# Shaping a minibinder against a DUF3846 domain-containing protein

The target is a DUF3846 domain-containing protein from Lachnospiraceae, possibly just one domain of it: MIALFLDMENDEVRIVTVNGLQNYCRLIGCDCIEIVNREIRGKRYDIICDDEGLLKAEPQVSAVNGRGEAMLVGNLIICGEADADGNETSLAEEDIIHIRQSILILPTINNPSFHHILCFTEY

We start from this 69-residue minibinder: NPLSGLSAEELLRLVVRAARKVEAEDPDAVIDARIVSPNGDFSVSVTASSDADKEAFQRKFARLIEEHQ

Computed backbone of the complex, before any changes:
Amino acid sequence: MIALFLDMENDEVRIVTVNGLQNYCRLIGCDCIEIVNREIRGKRYDIICDDEGLLKAEPQVSAVNGRGEAMLVGNLIICGEADADGNETSLAEEDIIHIRQSILILPTINNPSFHHILCFTEY
Amino acid sequence: NPLSGLSAEELLRLVVRAARKVEAEDPDAVIDARIVSPNGDFSVSVTASSDADKEAFQRKFARLIEEHQ
């Protein structure tokens, strides 16, 4: 399937094709992933993330809500909602543009040459 | 620059279309495409699960750029 990948190590948004759990775990960088459903700019998407991300010593916030509260941490794979069989679906071209418009790229306070990315999400 | 005159949205659409064409020919293909603008000019960097899939993406993307112009 075609998805957006938020890489918190490199502070990048990439277009990826992903095929199954092994690729999810490789991109997220963990052994145990979680799939959550979130609203992004009025549309709903599935987001693959680290199930234990908040338990890590220095979690990197990757999604915030409109109040600036942390919602998700670590690398994210953003894809379409599951179909009737429970399989996540590819993003359409319009969804890629729609989600991209909710991603903010911020220079860091200690080193303005480095950037951090944040996606705005709601429950 | 062959990407000159493209908006970010147009470029994203062409990258997605190239990736779909590779996936249609090789359903196991893993494509990872990055759009960068370090100097205001766009470039696309790609990695793939194989050299063959990377080359297929690059050929399909180049053709789509030509057809867009």

The site combines a target strand, running from E12 to V18, with a helical face bearing E93 and I97. The binder lays its first strand alongside the target's and rests its first helix across the neighboring surface. Every structure here is a prediction, and every verdict on binding is computed from those models, not measured. Each round alters the incumbent, our best design so far.

## 1. Position 32

We begin with D to E at position 32, which is computed to be unfavorable. On the binder's strand, D32 lies against the target's R14 and V16 and forms a salt bridge with R14. The longer glutamate keeps that bridge and reaches the target's R26, but stops packing against R14. An added charge pair, then, need not improve a design.

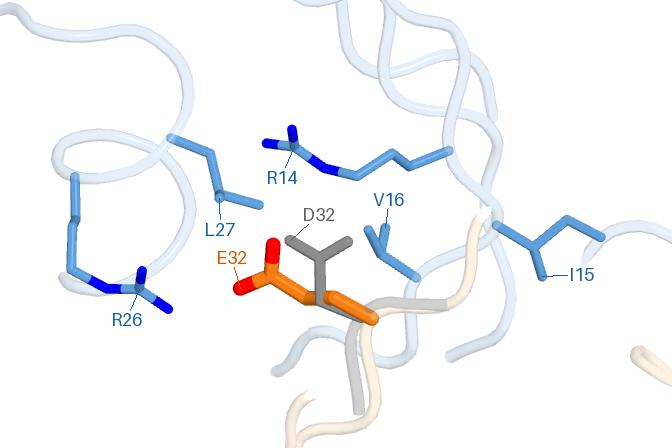
D to E at position 32 near the target's R14, V16 and R26, with the old side chain gray, the new one orange and target residues blue. Here and below, any dashes link polar atoms that lie close in one sampled model; the text follows the consensus of the predictions, so the two can differ.

## 2. Position 30

V to L at position 30 is predicted to be helpful. In the loop before the binder's strand, valine only grazes the target's T17, N23 and R26. Leucine settles against N23, probably thanks to its longer reach. This design becomes the incumbent.

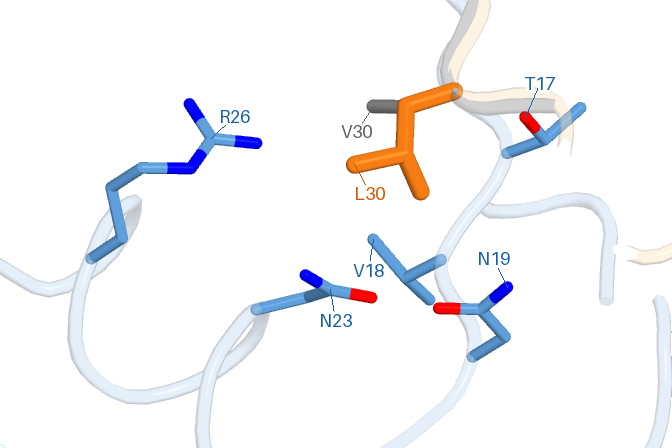
V to L at position 30, near the target's T17, N23 and R26.

## 3. Position 31

Next comes I to Y at position 31, computed to be strongly unfavorable. Tyrosine preserves this strand residue's backbone hydrogen bonding and packing with the target's T17. Elsewhere, the binder's A19 and E23 meet the target's I2, and E23 trades its hydrogen bond to M1 for one to S90. Packing is lost between binder R17 and target E93, and between binder L30 and target N23. The ring may be shifting the fit.

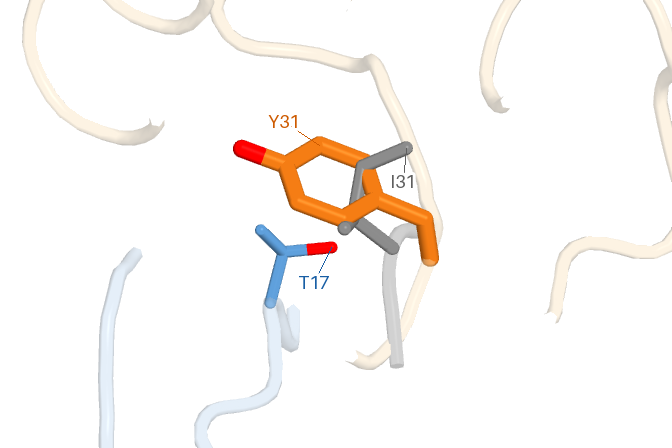
I to Y at position 31, beside the target's T17.

## 4. Position 31

I to K at position 31 is predicted to be very harmful. Isoleucine sits against the target's T17, whereas the lysine variant cannot be placed reliably at all. A long, charged chain may suit this spot poorly, but we have no contacts to confirm that.

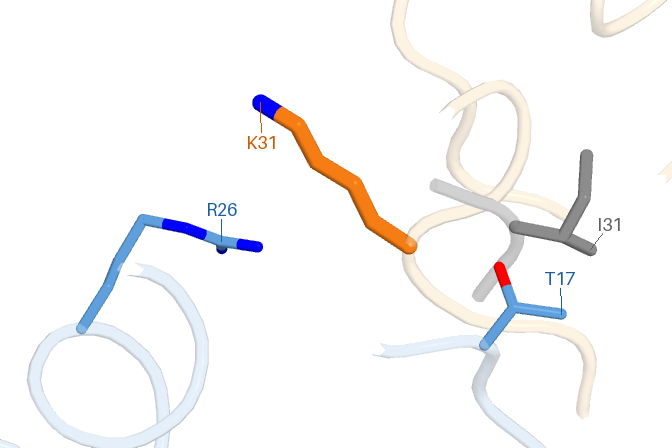
I to K at position 31, overlaid on the earlier pose near the target's T17 and R26.

## 5. Position 33

With A to V at position 33, the computed effect is severely unfavorable. The binder's A33 pairs backbone to backbone with the target's I15, and valine leaves no trustworthy pose. Valine usually suits strands, so we might suspect a lack of room.

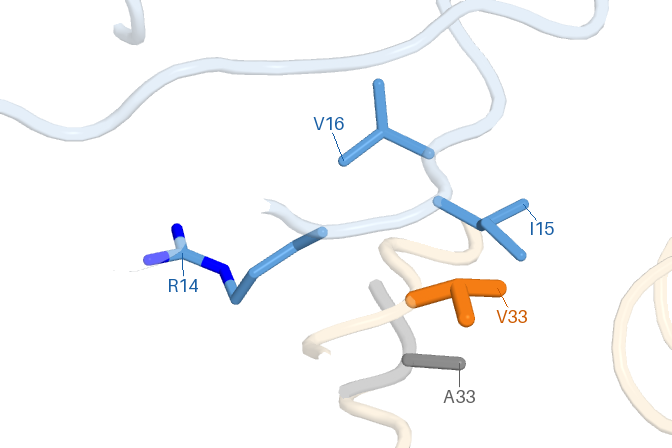
A to V at position 33, superimposed on the earlier pose by the target's R14, I15 and V16.

## 6. Position 30

L to N at position 30 is predicted to be highly harmful. Leucine rests on the target's N23. With asparagine, the binder docks differently, and the new residue hydrogen-bonds to the target's R38 and the backbone of N37. A nonpolar side chain here may help hold the original arrangement.

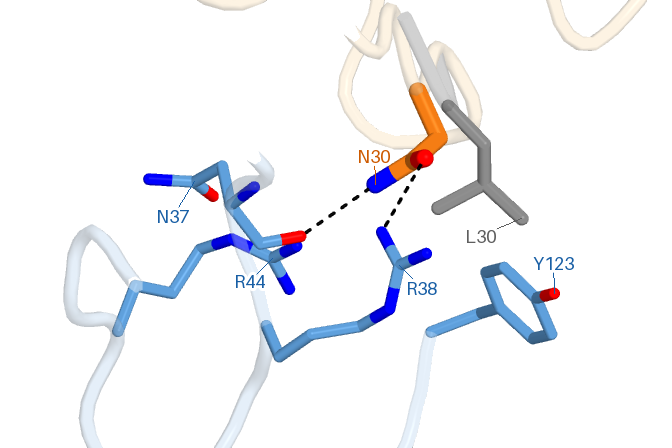
L to N at position 30, with the old binder laid onto the new pose near the target's N37 and R38.

## 7. Position 33

Now take A to P at position 33, computed to be deeply unfavorable. No dependable pose emerges. Proline lacks the amide hydrogen that strand pairing uses, which could disrupt alanine's link to the target's I15. Like valine, it is also bulkier than alanine.

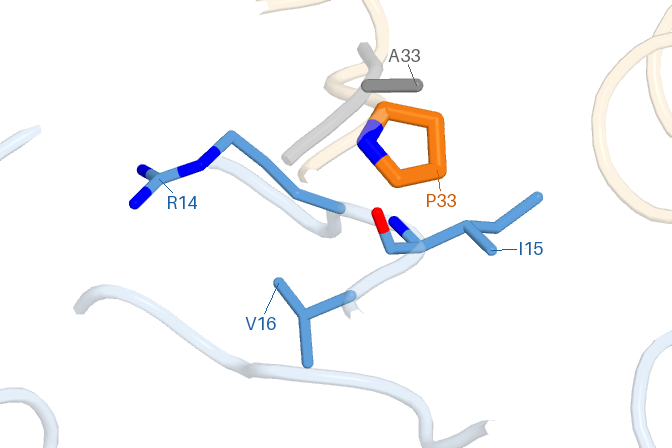
A to P at position 33, overlaid on the earlier pose beside the target's R14, I15 and V16.

## 8. Position 9

E to D at position 9 is predicted to be helpful. On the binder's helix, glutamate touches the target's I97 and hydrogen-bonds to Q101. The shorter aspartate keeps the I97 contact and gives up that bond, so the contacts do not explain the gain. We carry D9 forward.

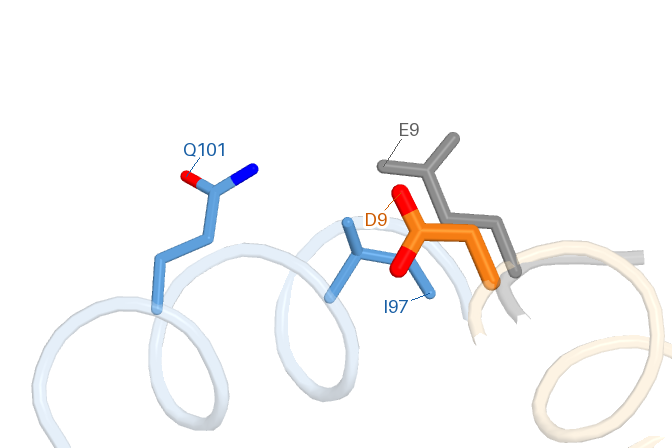
E to D at position 9, near the target's I97 and Q101.

## 9. Position 31

For I to V at position 31, the prediction is very harmful. Valine is just one carbon smaller than the isoleucine lying against the target's T17, yet the model finds no convincing placement. Without one, the cause stays unclear.

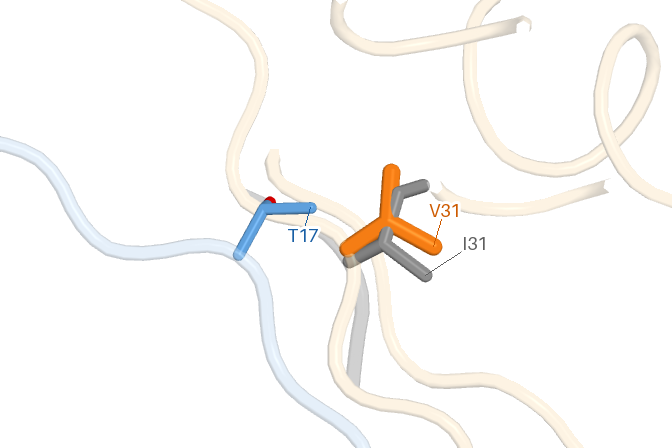
I to V at position 31, superimposed on the earlier pose next to the target's T17.

## 10. Position 33

We revisit A to V at position 33, now with D9 present, and it is computed to be strongly unfavorable. Where alanine pairs with the target's I15, valine again leaves the docking uncertain. That fits the idea that this position needs to stay small.

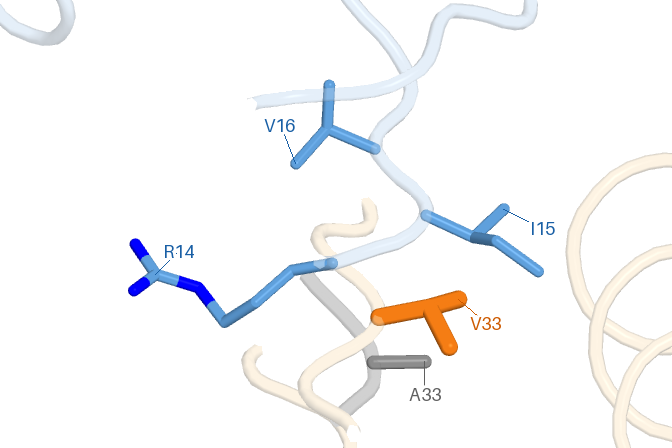
A to V at position 33, laid onto the earlier pose along the target's R14, I15 and V16.

## 11. Positions 12, 31 and 32

This round combines L to D at position 12, I to V at position 31 and D to E at position 32, and together they are predicted to be helpful. On the binder's helix, L12 touches the target's I15, I96 and I97. Aspartate instead lies against I96 and R100, its negative charge forming a salt bridge with R100.

On the binder's strand, V31 retains backbone bonding to the target's T17 without isoleucine's packing, and E32 keeps aspartate's contacts with the target's R14 and V16. The binder also loses R13's salt bridge to target E93 and L30's contact with target N23.

The new bridge is a tempting explanation, especially as both strand substitutions set back earlier incumbents when made alone. But D12 is never tested by itself, so the credit belongs to the combination. All three enter the incumbent.

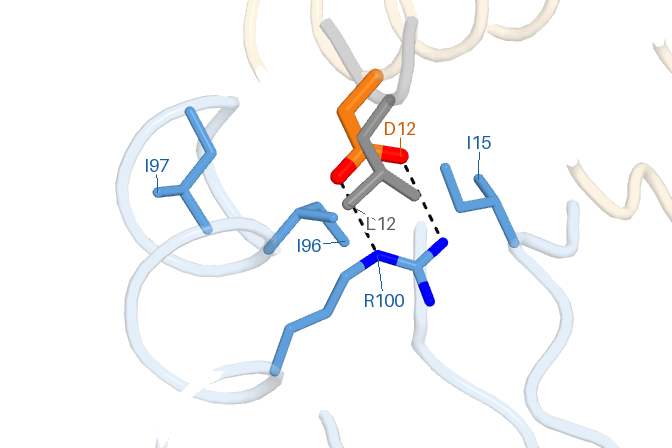
L to D at position 12, among the target's I15, I96, I97 and R100.

## 12. Position 8

A to L at position 8 is predicted to be harmless, with no real gain. This helix alanine has no consistent target contact. Leucine reaches the target's R100, but the binder's D12 stops packing there, so one contact may simply replace another. We keep alanine.

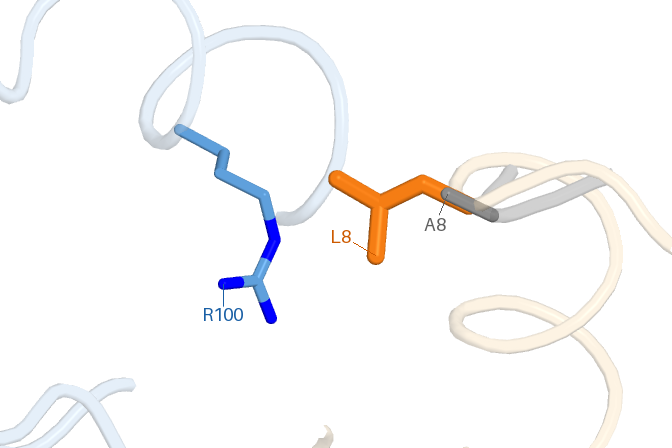
A to L at position 8, near the target's R100.

## 13. Position 29

A to K at position 29 is computed to be sharply unfavorable. Either residue in this binder loop hydrogen-bonds through its backbone to the target's T17, and the variant even restores the bridge from binder R13 to target E93. These contacts leave the setback unexplained.

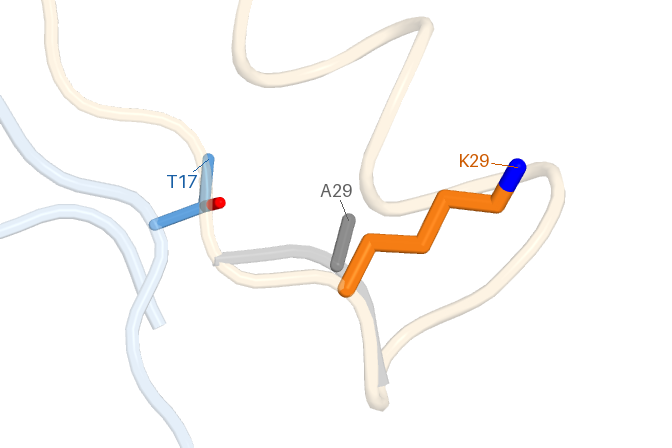
A to K at position 29, beside the target's T17.

## 14. Positions 9, 31 and 32

Here we make D to L at position 9, V to F at position 31 and E to D at position 32, a set predicted to be very harmful. The binder's L9 still touches the target's I97, F31 adds packing to the backbone bonding with T17, and D32 still bridges to R14.

Elsewhere, binder D12 gains contact with target I15, binder E23 stops packing on target M1, and the positive charge of binder R34 comes close to that of target R14. Repulsion could contribute, as could another ring at position 31, but we cannot separate the substitutions.

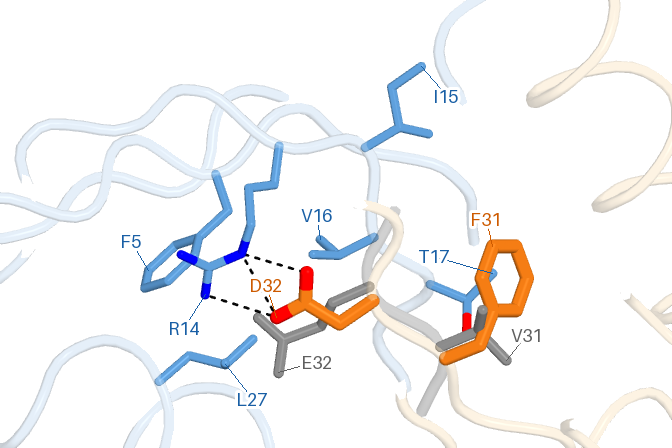
E to D at position 32 and V to F at position 31, along the target's R14, V16 and T17.

## 15. Position 20

The computed effect of R to W at position 20 is heavily unfavorable. Both side chains reach from the binder's helix to the target's I2. The contacts offer no explanation, though a rigid ring may fit less well than flexible, charged arginine.

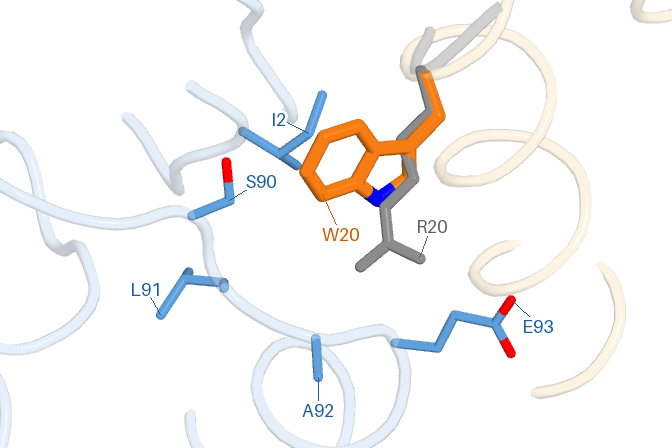
R to W at position 20, near the target's I2, L91 and E93.

## 16. Position 23

E to Q at position 23 is predicted to be harmful. From the binder's helix, glutamate hydrogen-bonds to the target's N19 and the backbone of M1. Glutamine still touches M1 but loses that bonding, suggesting the charged carboxylate is the better acceptor here. Meanwhile, binder L30 regains target N23, and binder E32 stops packing against target R14.

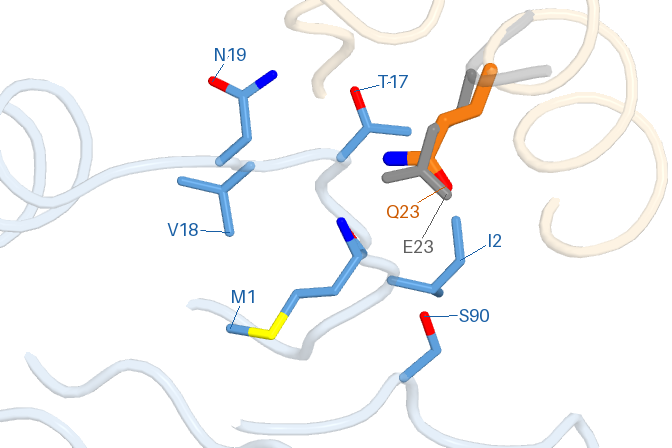
E to Q at position 23, near the target's M1 and N19.

## 17. Position 34

R to H at position 34 is computed to be essentially neutral. Histidine keeps this strand position against the target's E12 and R14 but drops the salt bridge to E12, which therefore seems dispensable. The incumbent retains arginine.

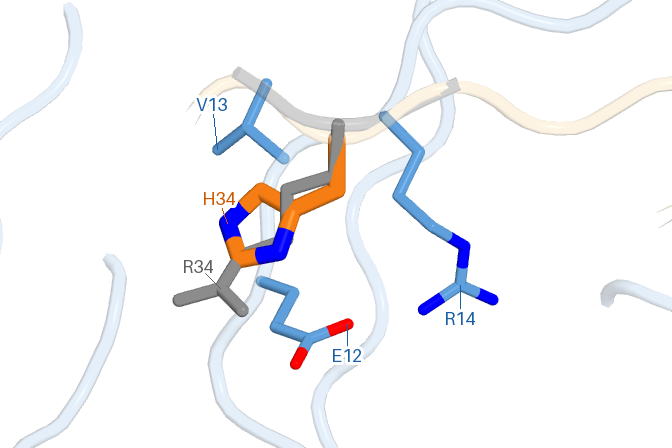
R to H at position 34, beside the target's E12 and R14.

## 18. Positions 31, 32 and 34

Together, V to N at position 31, E to S at position 32 and R to F at position 34 are predicted to be severely harmful. The original strand residues bond to the target's T17, R14 and E12, respectively, while the variant has no reliable pose. It removes the charges needed for bridging and makes position 31 polar, but we cannot assign blame individually.

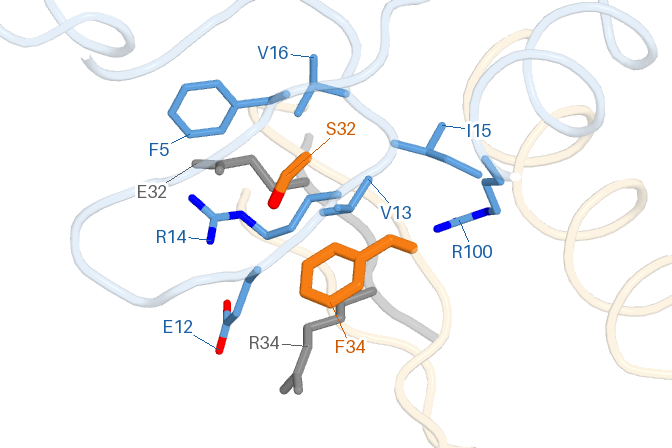
R to F at position 34 and E to S at position 32, overlaid on the earlier pose near the target's E12, R14 and V16.

## What this target wants

The best design comes from round 11 and carries D9, D12, L30, V31 and E32. It is predicted to be far better than the start, with a confidently modelled interface: NPLSGLSADELDRLVVRAARKVEAEDPDALVEARIVSPNGDFSVSVTASSDADKEAFQRKFARLIEEHQ

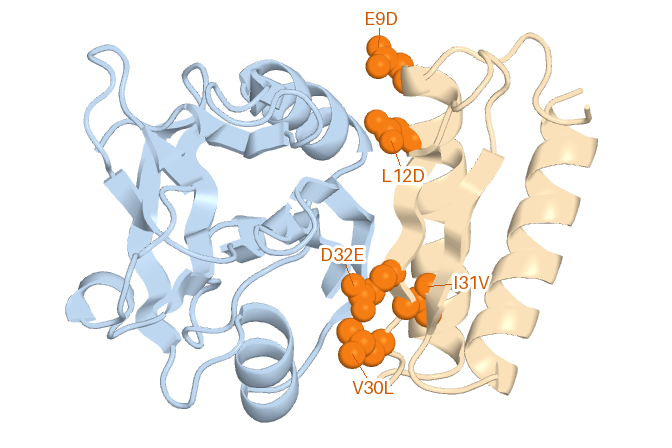
The final complex, with the target pale blue, the binder pale orange and side chains that differ from the start as orange spheres.

The predictions favor a binder strand whose positions 31 and 33 pair with the target's T17 and I15. Position 33 does best as alanine. Position 31 suits isoleucine, or valine in the company of D12 and E32. An acid at 32 meets the target's R14, while 34 accepts arginine or histidine. In the preceding loop, the models prefer alanine at 29 and leucine at 30, which ends up against the target's V18.

On the binder's helix, the favored design has aspartates at 9 and 12 facing the target's I97 and R100, arginine at 20 against I2, and glutamate at 23 bonding to M1 and N19. The binder's V15 and V16 cover the target's I15, and its R13 and R17 lie against E93, though these positions go untested.

The predictions argue against tryptophan at 20, glutamine at 23, lysine at 29, asparagine at 30, tyrosine or lysine at 31, and valine or proline at 33.